Side-chain changes in a nanobody modelled against gamma-glutamylcyclotransferase

A tryptophan on a loop is the most distinctive residue of this site on gamma-glutamylcyclotransferase, where helices supply a further mix of aromatic, aliphatic and polar side chains. The binder is a nanobody of 122 residues. Every structure and binding outcome here is computed, and none is measured.

Target sequence: MKKQANYLFVYGTLMRGFNNPFAATLRKHSSFAGLGHFTGELYRISWYPGALYLPKSTTSVHGEVYKLIHFETLIEQLDLYEEIDSNEAQSLYIRREVPVMTERQEVISCWTYLYNQPVLAADLIPSGRFTA

Starting nanobody: QVQLVESGGGSVQPGESLRLSCQASGRLSELLLVAWYRQAPGKQRELVARILGDSITDYGDSAWGRFTISRDNTRNTVYLQMTSLNVEDTAVYYCNGFLRRKGQPGQVDDYWGRGTQVTVSS

Here is the predicted structure of the unmutated complex.
């Protein structure tokens, strides 16, 4: 069995500063590994964001890196929370590994929830940072 | 709309055990996160135990090592097994659950029961 990365990158409502009970649970079952970013674009979909991984982009998506303590069990519940669908075309997000550059100038392979539906250019968040 | 109903409270002596039940009127499996809170007179409500899915549990400091939360989706019930009770455990115990709204990431409905009284007296 291929050993998978135990890191999750979050850029939306699971970050610190959001009053989200699932975010509180994430933090109790993980260790904070720092701030980071990956190359891509961030869109405001509604009260929640959606990120695209675009390795040739000049913009970045900024967020938080967590090392999950019980990875398989916790990621399964987070997939349900993010409504990951076995029919990929119907899934609002898909979970993929992306290279995240941390503030300590390390590259960590992290799982993240990438947006999987059409986006509108007008909805781009140029800073790549989601705030409440 | 989901209703949460607690039962199993009562009066016991120090050192005894109780099991609280939280029965959901809807499908419990759709409540991804379920918790027990308690509130003693004149004190703030505090977390006792929390369960995400079937197995990811947290405990408040006062409950750690003595209480166990579990979920039985076939009986549509979340349990709090309390052992080694002491007088400081006297409180109203509340069941709290979050119903995930399909197609609305990060949007949850927050439900509370009316509580069940636990009294530990010597």
């Amino acid at each position: 069995m291929k050993k998978q990365a135990n890191y999750l990158f979050v850029y939306g409502t699971l970050m610190r500063g959001f009053n989200n009970p699932f975010a509180a649970t994430l933090r109790k079952h993980s260790s904070f590994a720092g701030l980071g970013h990956f190359t891509g674009e961030l869109y405001r979909i509604s009260w929640y964001p959606g990120a695209l991984y675009l390795p040739k982009s000049t913009t970045s998506v900024h967020g938080e890196v967590y090392k999950l303590i019980h990875f398989e069990t916790l990621i399964e519940q987070l997939d349900l929370y993010e409504e990951i669908d076995s029919n990929e075309a119907q899934s609002l997000y898909i979970r993929r590994e992306v290279p995240v550059m941390t503030e300590r100038q390390e590259v960590i392979s992290c799982w993240t929830y990438l947006y999987n539906q059409p986006v509108l250019a007008a909805d781009l968040i140029p800073s790549g940072r989601f705030t409440a | 709309q989901v209703q949460l109903v607690e039962s199993g409270g009562g009066s016991v002596q120090p050192g005894e055990s109780l099991r609280l039940s939280c029965q959901a009127s809807g499908r419990l499996s759709e409540l991804l996160l379920v918790a027990w809170y308690r509130q003693a007179p004149g004190k703030q409500r505090e977390l006792v135990a929390r369960i995400l899915g079937d197995s990811i549990t947290d405990y408040g400091d006062s409950a750690w090592g003595r209480f166990t939360i579990s979920r039985d989706n076939t009986r549509n019930t979340v349990y709090l097994q309390m052992t080694s009770l002491n007088v400081e455990d006297t409180a109203v115990y509340y069941c709290n659950g979050f119903l995930r709204r399909k197609g609305q990431p990060g949007q949850v409905d927050d439900y509370w029961g009316r509580g069940t009284q636990v009294t530990v007296s010597s």

Numbering is sequential along each chain, not by an antibody scheme. In the starting model, binder L32 and L33 in CDR1 cover target P21, F22, L80 and Y81. CDR2 lies against helical target residues including T25, H29 and Q77, while CDR3 reaches target W47 and E83. Each round changes the parent, meaning the best nanobody so far.

In round 1, under F98->E, predicted affinity moves sharply downward. Binder F98 in CDR3 rests against target P21, and the glutamate variant cannot be placed reliably. A charged carboxylate is probably a poor substitute for an aromatic face against the nonpolar proline ring.

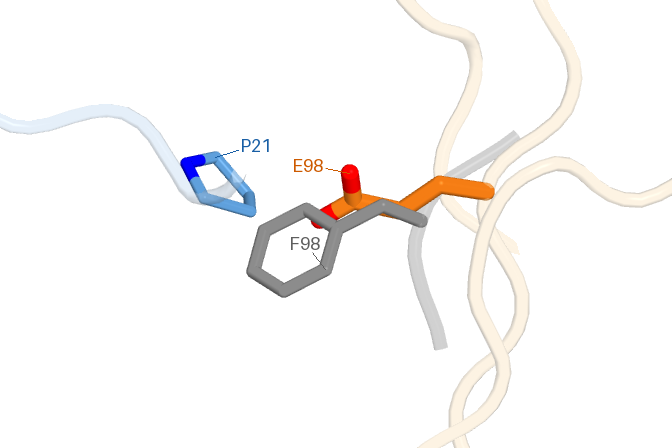
F98->E beside target P21, with the old side chain in gray, the new one in orange and the target in blue. Here and below, any dashes link polar atoms that lie close in one sampled model; only those that persist from model to model count as bonds in the text.

For R101->N in round 2, the predicted difference in binding is essentially none. Either side chain at this CDR3 position only grazes target E83, which may explain the tolerance. Elsewhere, binder I56 leaves target Q77 and binder D58 loses its hydrogen bond to target H29, at no evident cost. The starting design remains the parent.

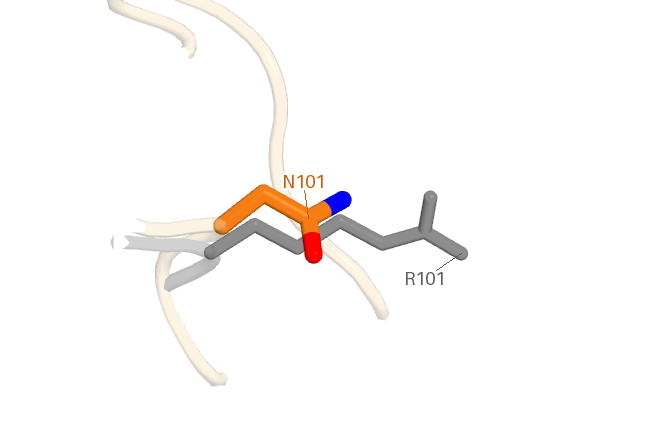
R101->N in close-up.

In round 3, the L32->I variant is a worse predicted binder than the parent. Binder L32 spans target F22, L80 and Y81, whereas isoleucine retains only F22. Branching nearer the backbone may fit this hydrophobic patch less well. Binder Q104 gains a backbone hydrogen bond to target E83, but binder R100 and I56 lose their packing against target E83 and Q77, respectively.

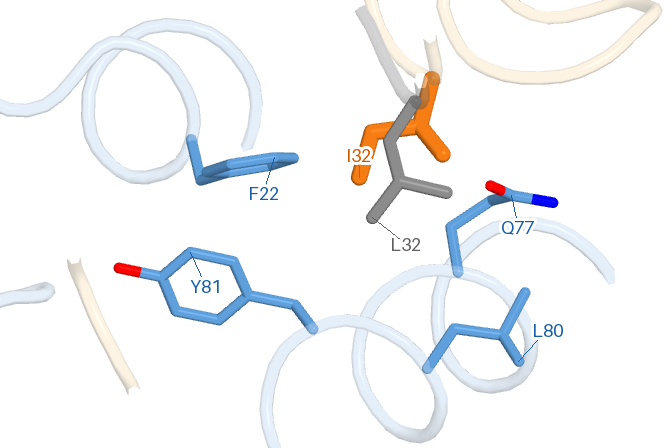
L32->I with target F22, Q77, L80 and Y81.

The finding for Q107->K in round 4 is that predicted binding improves. Both side chains at this CDR3 position lie against target W47, and lysine's long, positively charged chain may suit the electron-rich indole better. Binder L33 also trades target F22 for T25, binder I56 leaves target Q77, and binder R50 approaches the like charge of target K28. This variant becomes the parent.

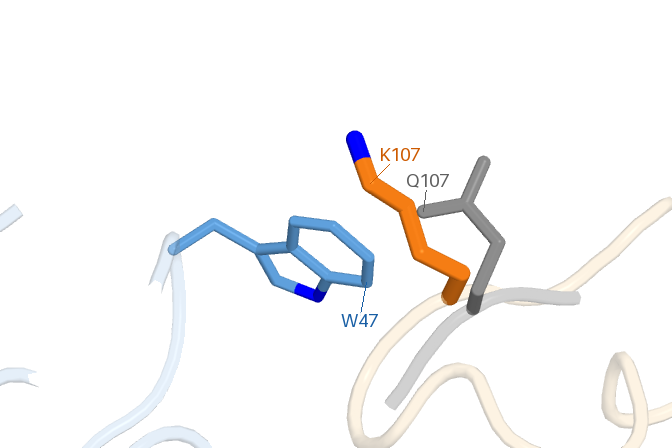
Q107->K with target W47.

With L33->I, K102->R and K107->E in round 5, the modelled complex seems far more loosely bound. In the parent, binder L33 contacts target P21 and T25, binder K102 skims target E83, and binder K107 meets target W47. The variant has no dependable docked arrangement. Reversing the charge beside the indole is a plausible cause, but the three effects cannot be separated.

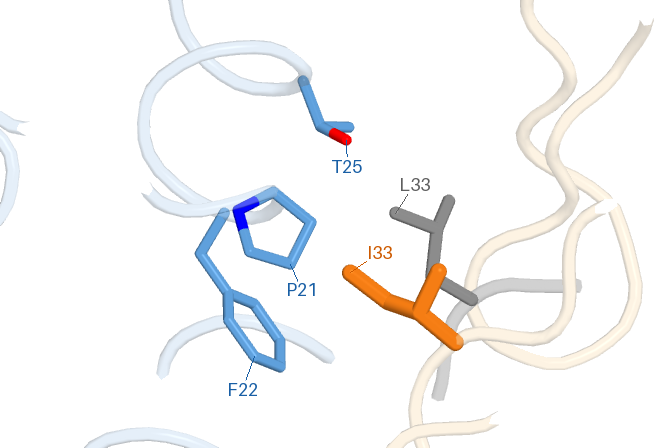
L33->I with target P21, F22 and T25.

Under P105->L in round 6, computed affinity moves downward. Binder P105 in CDR3 nestles against target Y48, L92 and Y93 and makes a backbone hydrogen bond to target W47. Leucine merely brushes target W47 and Y81, and binder Q104 also loses W47. Proline's compact, rigid ring probably shapes the loop for this surface, and new packing elsewhere on target F22 and Q77 does not make up the loss.

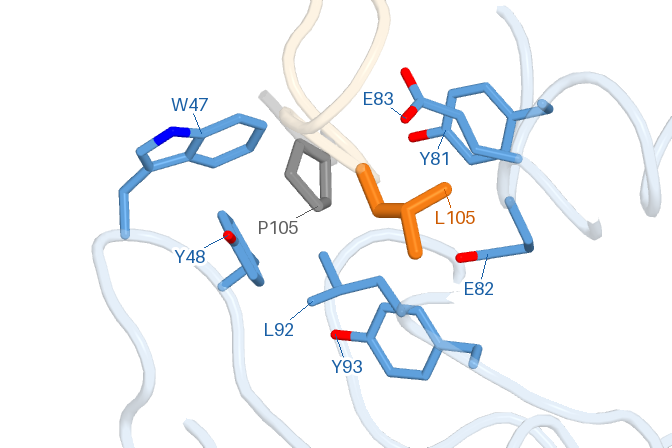
P105->L with target W47, Y48, Y81, L92 and Y93.

In round 7, the T57->L variant is predicted to bind less well than the parent. Both residues at this CDR2 position make only marginal contact with target H29, so the contacts do not explain the decline.

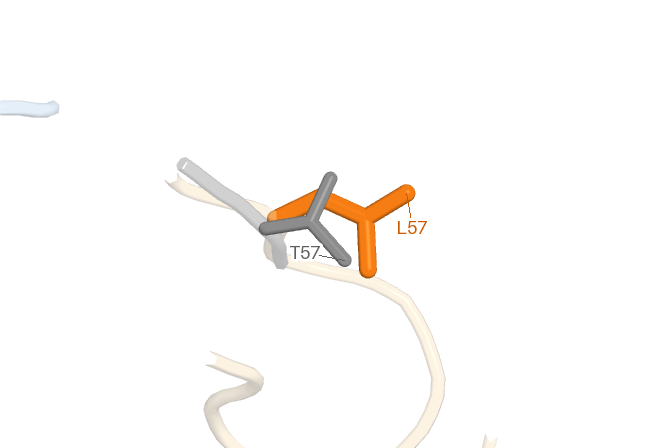
T57->L in close-up.

For L33->A, I56->N and K107->E in round 8, expected binding deteriorates greatly. Binder I56 sits against target H29, T73 and L74 in the parent, and the variant yields no trustworthy placement. Alanine offers less surface to target P21 and T25, asparagine replaces a nonpolar contact with an amide, and glutamate again replaces the lysine beside target W47. Any of these could contribute.

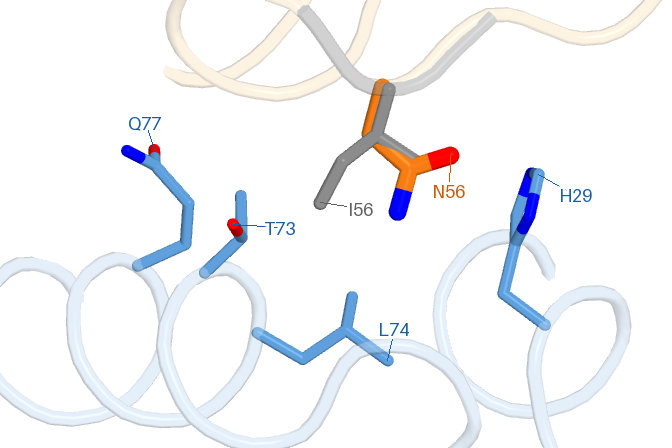
I56->N overlaid on the parent's pose, with target H29, T73, L74 and Q77.

With R100->Y in round 9, the predicted complex seems more loosely bound. Binder R100 in CDR3 lies along target Y81, whereas tyrosine contacts target E83 instead. A flexible cation probably suits this aromatic and acidic neighbourhood better than a neutral ring does.

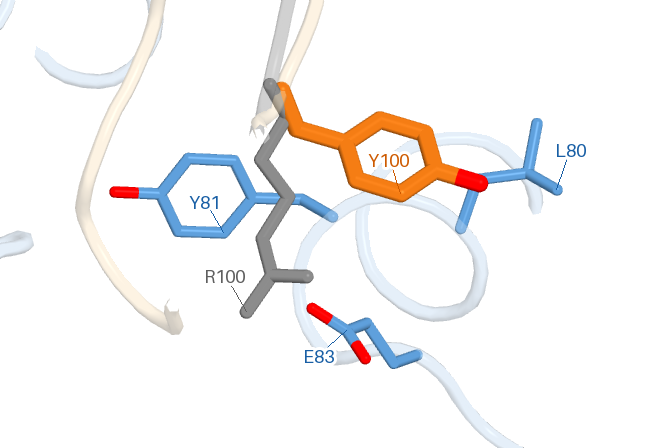
R100->Y with target L80, Y81 and E83.

Under L52->T, T57->Q and R100->Y in round 10, modelled affinity falls steeply. In the parent, binder L52 in CDR2 bridges target F22, T25 and Q77, while binder T57 hardly reaches target H29. The variant's position on the target is uncertain. R100->Y is already unfavorable alone, and shortening the leucine may add to the damage, although that effect is not isolated.

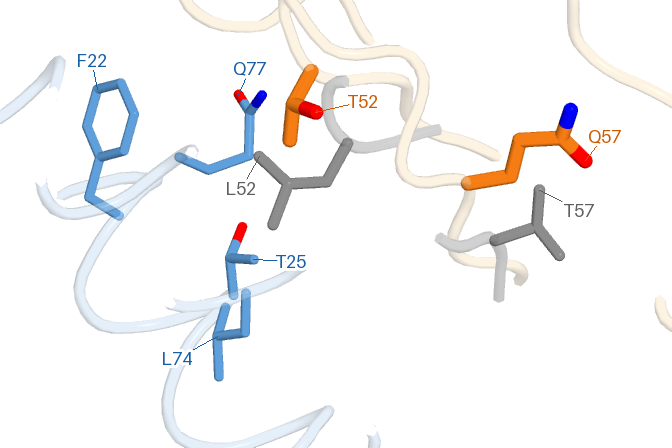
L52->T and T57->Q with target F22, T25, L74 and Q77.

For D54->K, I56->V and D58->E in round 11, the predicted effect on binding is an increase. All three lie in CDR2. Binder E58 forms a salt bridge with target K28 in place of aspartate's hydrogen bond to target H29, plausibly through its longer reach. Binder V56 keeps target H29 and T73 and exchanges L74 for H70, while binder position 54 has no stable contact before or after. Binder L33 regains target F22 and binder V108 gains target Y81, as binder L52 releases target F22 and Q77. No single change can be credited, and all three pass into the new parent.

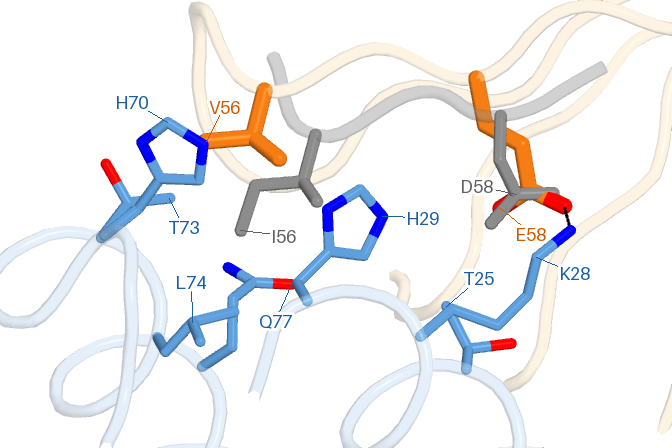
I56->V and D58->E with target K28, H29, H70, T73 and L74.

In round 12, the variant carrying E30->V, G53->Q and P105->I is a far worse predicted binder than the parent. Binder E30 lies at the fringe of target L80, and binder G53 at the fringe of target T73 and Q77. No convincing binding mode emerges for the variant. Losing the proline against target Y48, L92 and Y93 is a likely factor, given round 6, though the other changes may also matter.

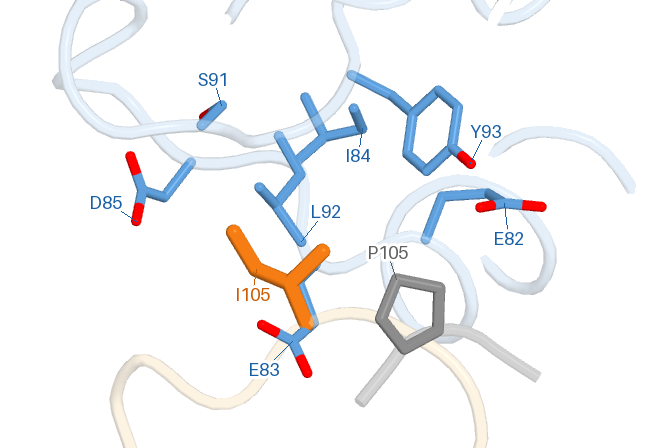
P105->I overlaid on the parent's pose, with target E83, L92 and Y93.

The result for G53->Y in round 13 is that computed binding deteriorates severely. Binder G53 makes only glancing contact with target T73 and Q77, yet the tyrosine variant cannot be docked with confidence. There may be little room beside the helix, or CDR2 may need glycine's backbone freedom.

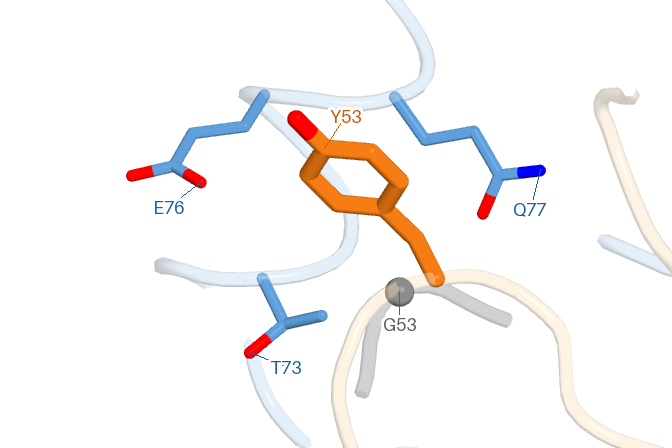
G53->Y with target T73, E76 and Q77.

With S29->L, L52->R and V56->T in round 14, the modelled complex seems much more loosely bound. In the parent, binder S29 in CDR1 grazes target L80, binder L52 rests on target T25, and binder V56 meets target H29, H70 and T73. The variant's placement is unresolved. Adding charge and polarity at nonpolar CDR2 positions may be responsible, but no change is tested alone.

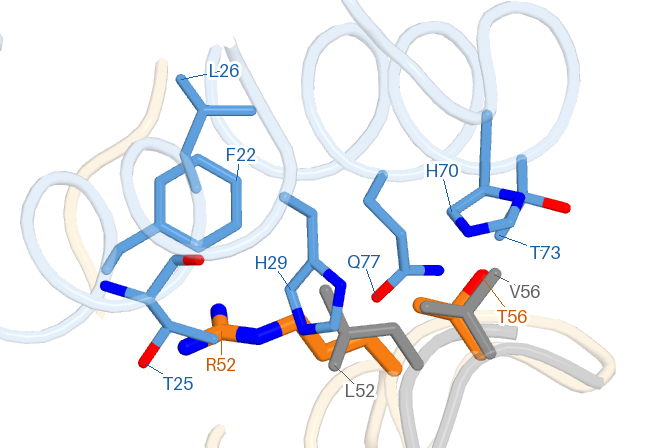
L52->R and V56->T overlaid on the parent's pose, with target F22, T25, H29, H70 and T73.

Under G53->D, S55->W and V56->F in round 15, predicted affinity moves far downward. Locally the contacts grow: binder D53 hydrogen-bonds to target Q77, binder W55 lies on target T73, which serine scarcely reaches, and binder F56 adds target L74. Binder L52 also regains target F22. However, binder L32, L33 and V108 lose target L80, F22 and Y81, respectively. A bulkier CDR2 may shift the nanobody away from that hydrophobic patch.

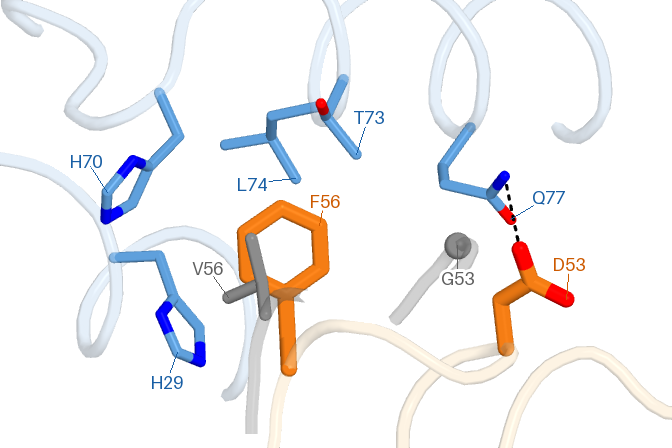
V56->F and G53->D with target H29, H70, T73, L74 and Q77.

For L32->I in round 16, the predicted effect on binding is a decrease. Isoleucine keeps target F22 and L80 but loses Y81, and binder R100 no longer rests against target L80. Contact between this position and target Y81 also disappears in round 3, which suggests that leucine's shape matters for reaching that ring.

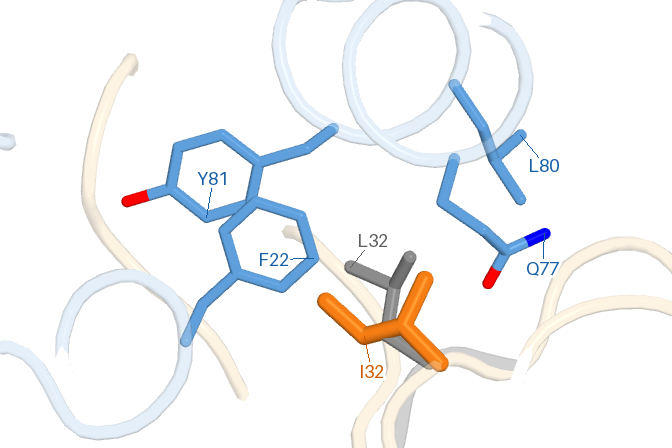
L32->I with target F22, Q77, L80 and Y81.

The best design overall comes from round 11 and carries D54->K, I56->V, D58->E and Q107->K. It is predicted to bind far better than the starting nanobody, with moderate confidence in the modelled interface.

Final nanobody: QVQLVESGGGSVQPGESLRLSCQASGRLSELLLVAWYRQAPGKQRELVARILGKSVTEYGDSAWGRFTISRDNTRNTVYLQMTSLNVEDTAVYYCNGFLRRKGQPGKVDDYWGRGTQVTVSS

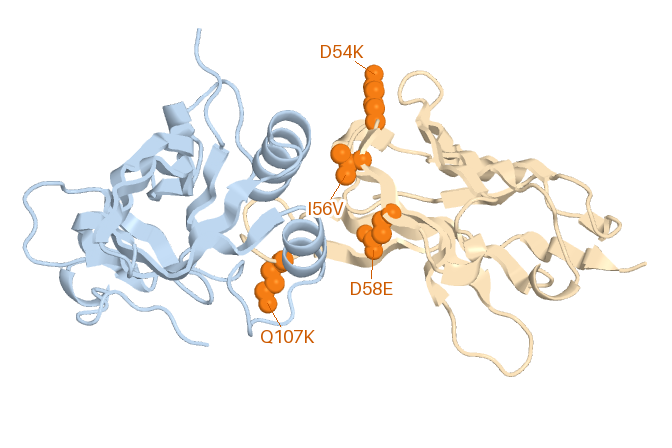
The whole final complex, with the target in pale blue, the binder in pale orange and side chains that differ from the start as orange spheres.

The predictions favor a binder that keeps target F22, L80 and Y81 covered with nonpolar side chains, supplied by binder L32, L33 and V108. In the binder's CDR3, single changes support phenylalanine at 98, arginine at 100, proline at 105 and lysine at 107. In the final model, the arginine forms a salt bridge with target E83 and a hydrogen bond to the backbone of target L80, while the proline and lysine engage the surface around target W47. In the binder's CDR2, the predictions favor glycine at 53 and, on the weaker evidence of combined changes, leucine at 52, a compact nonpolar residue at 56 and glutamate at 58 facing target K28. They disfavor isoleucine at binder position 32, glutamate at 98 and possibly 107, replacing P105 with a branched aliphatic residue, and adding large side chains across CDR2, even when these make new contacts.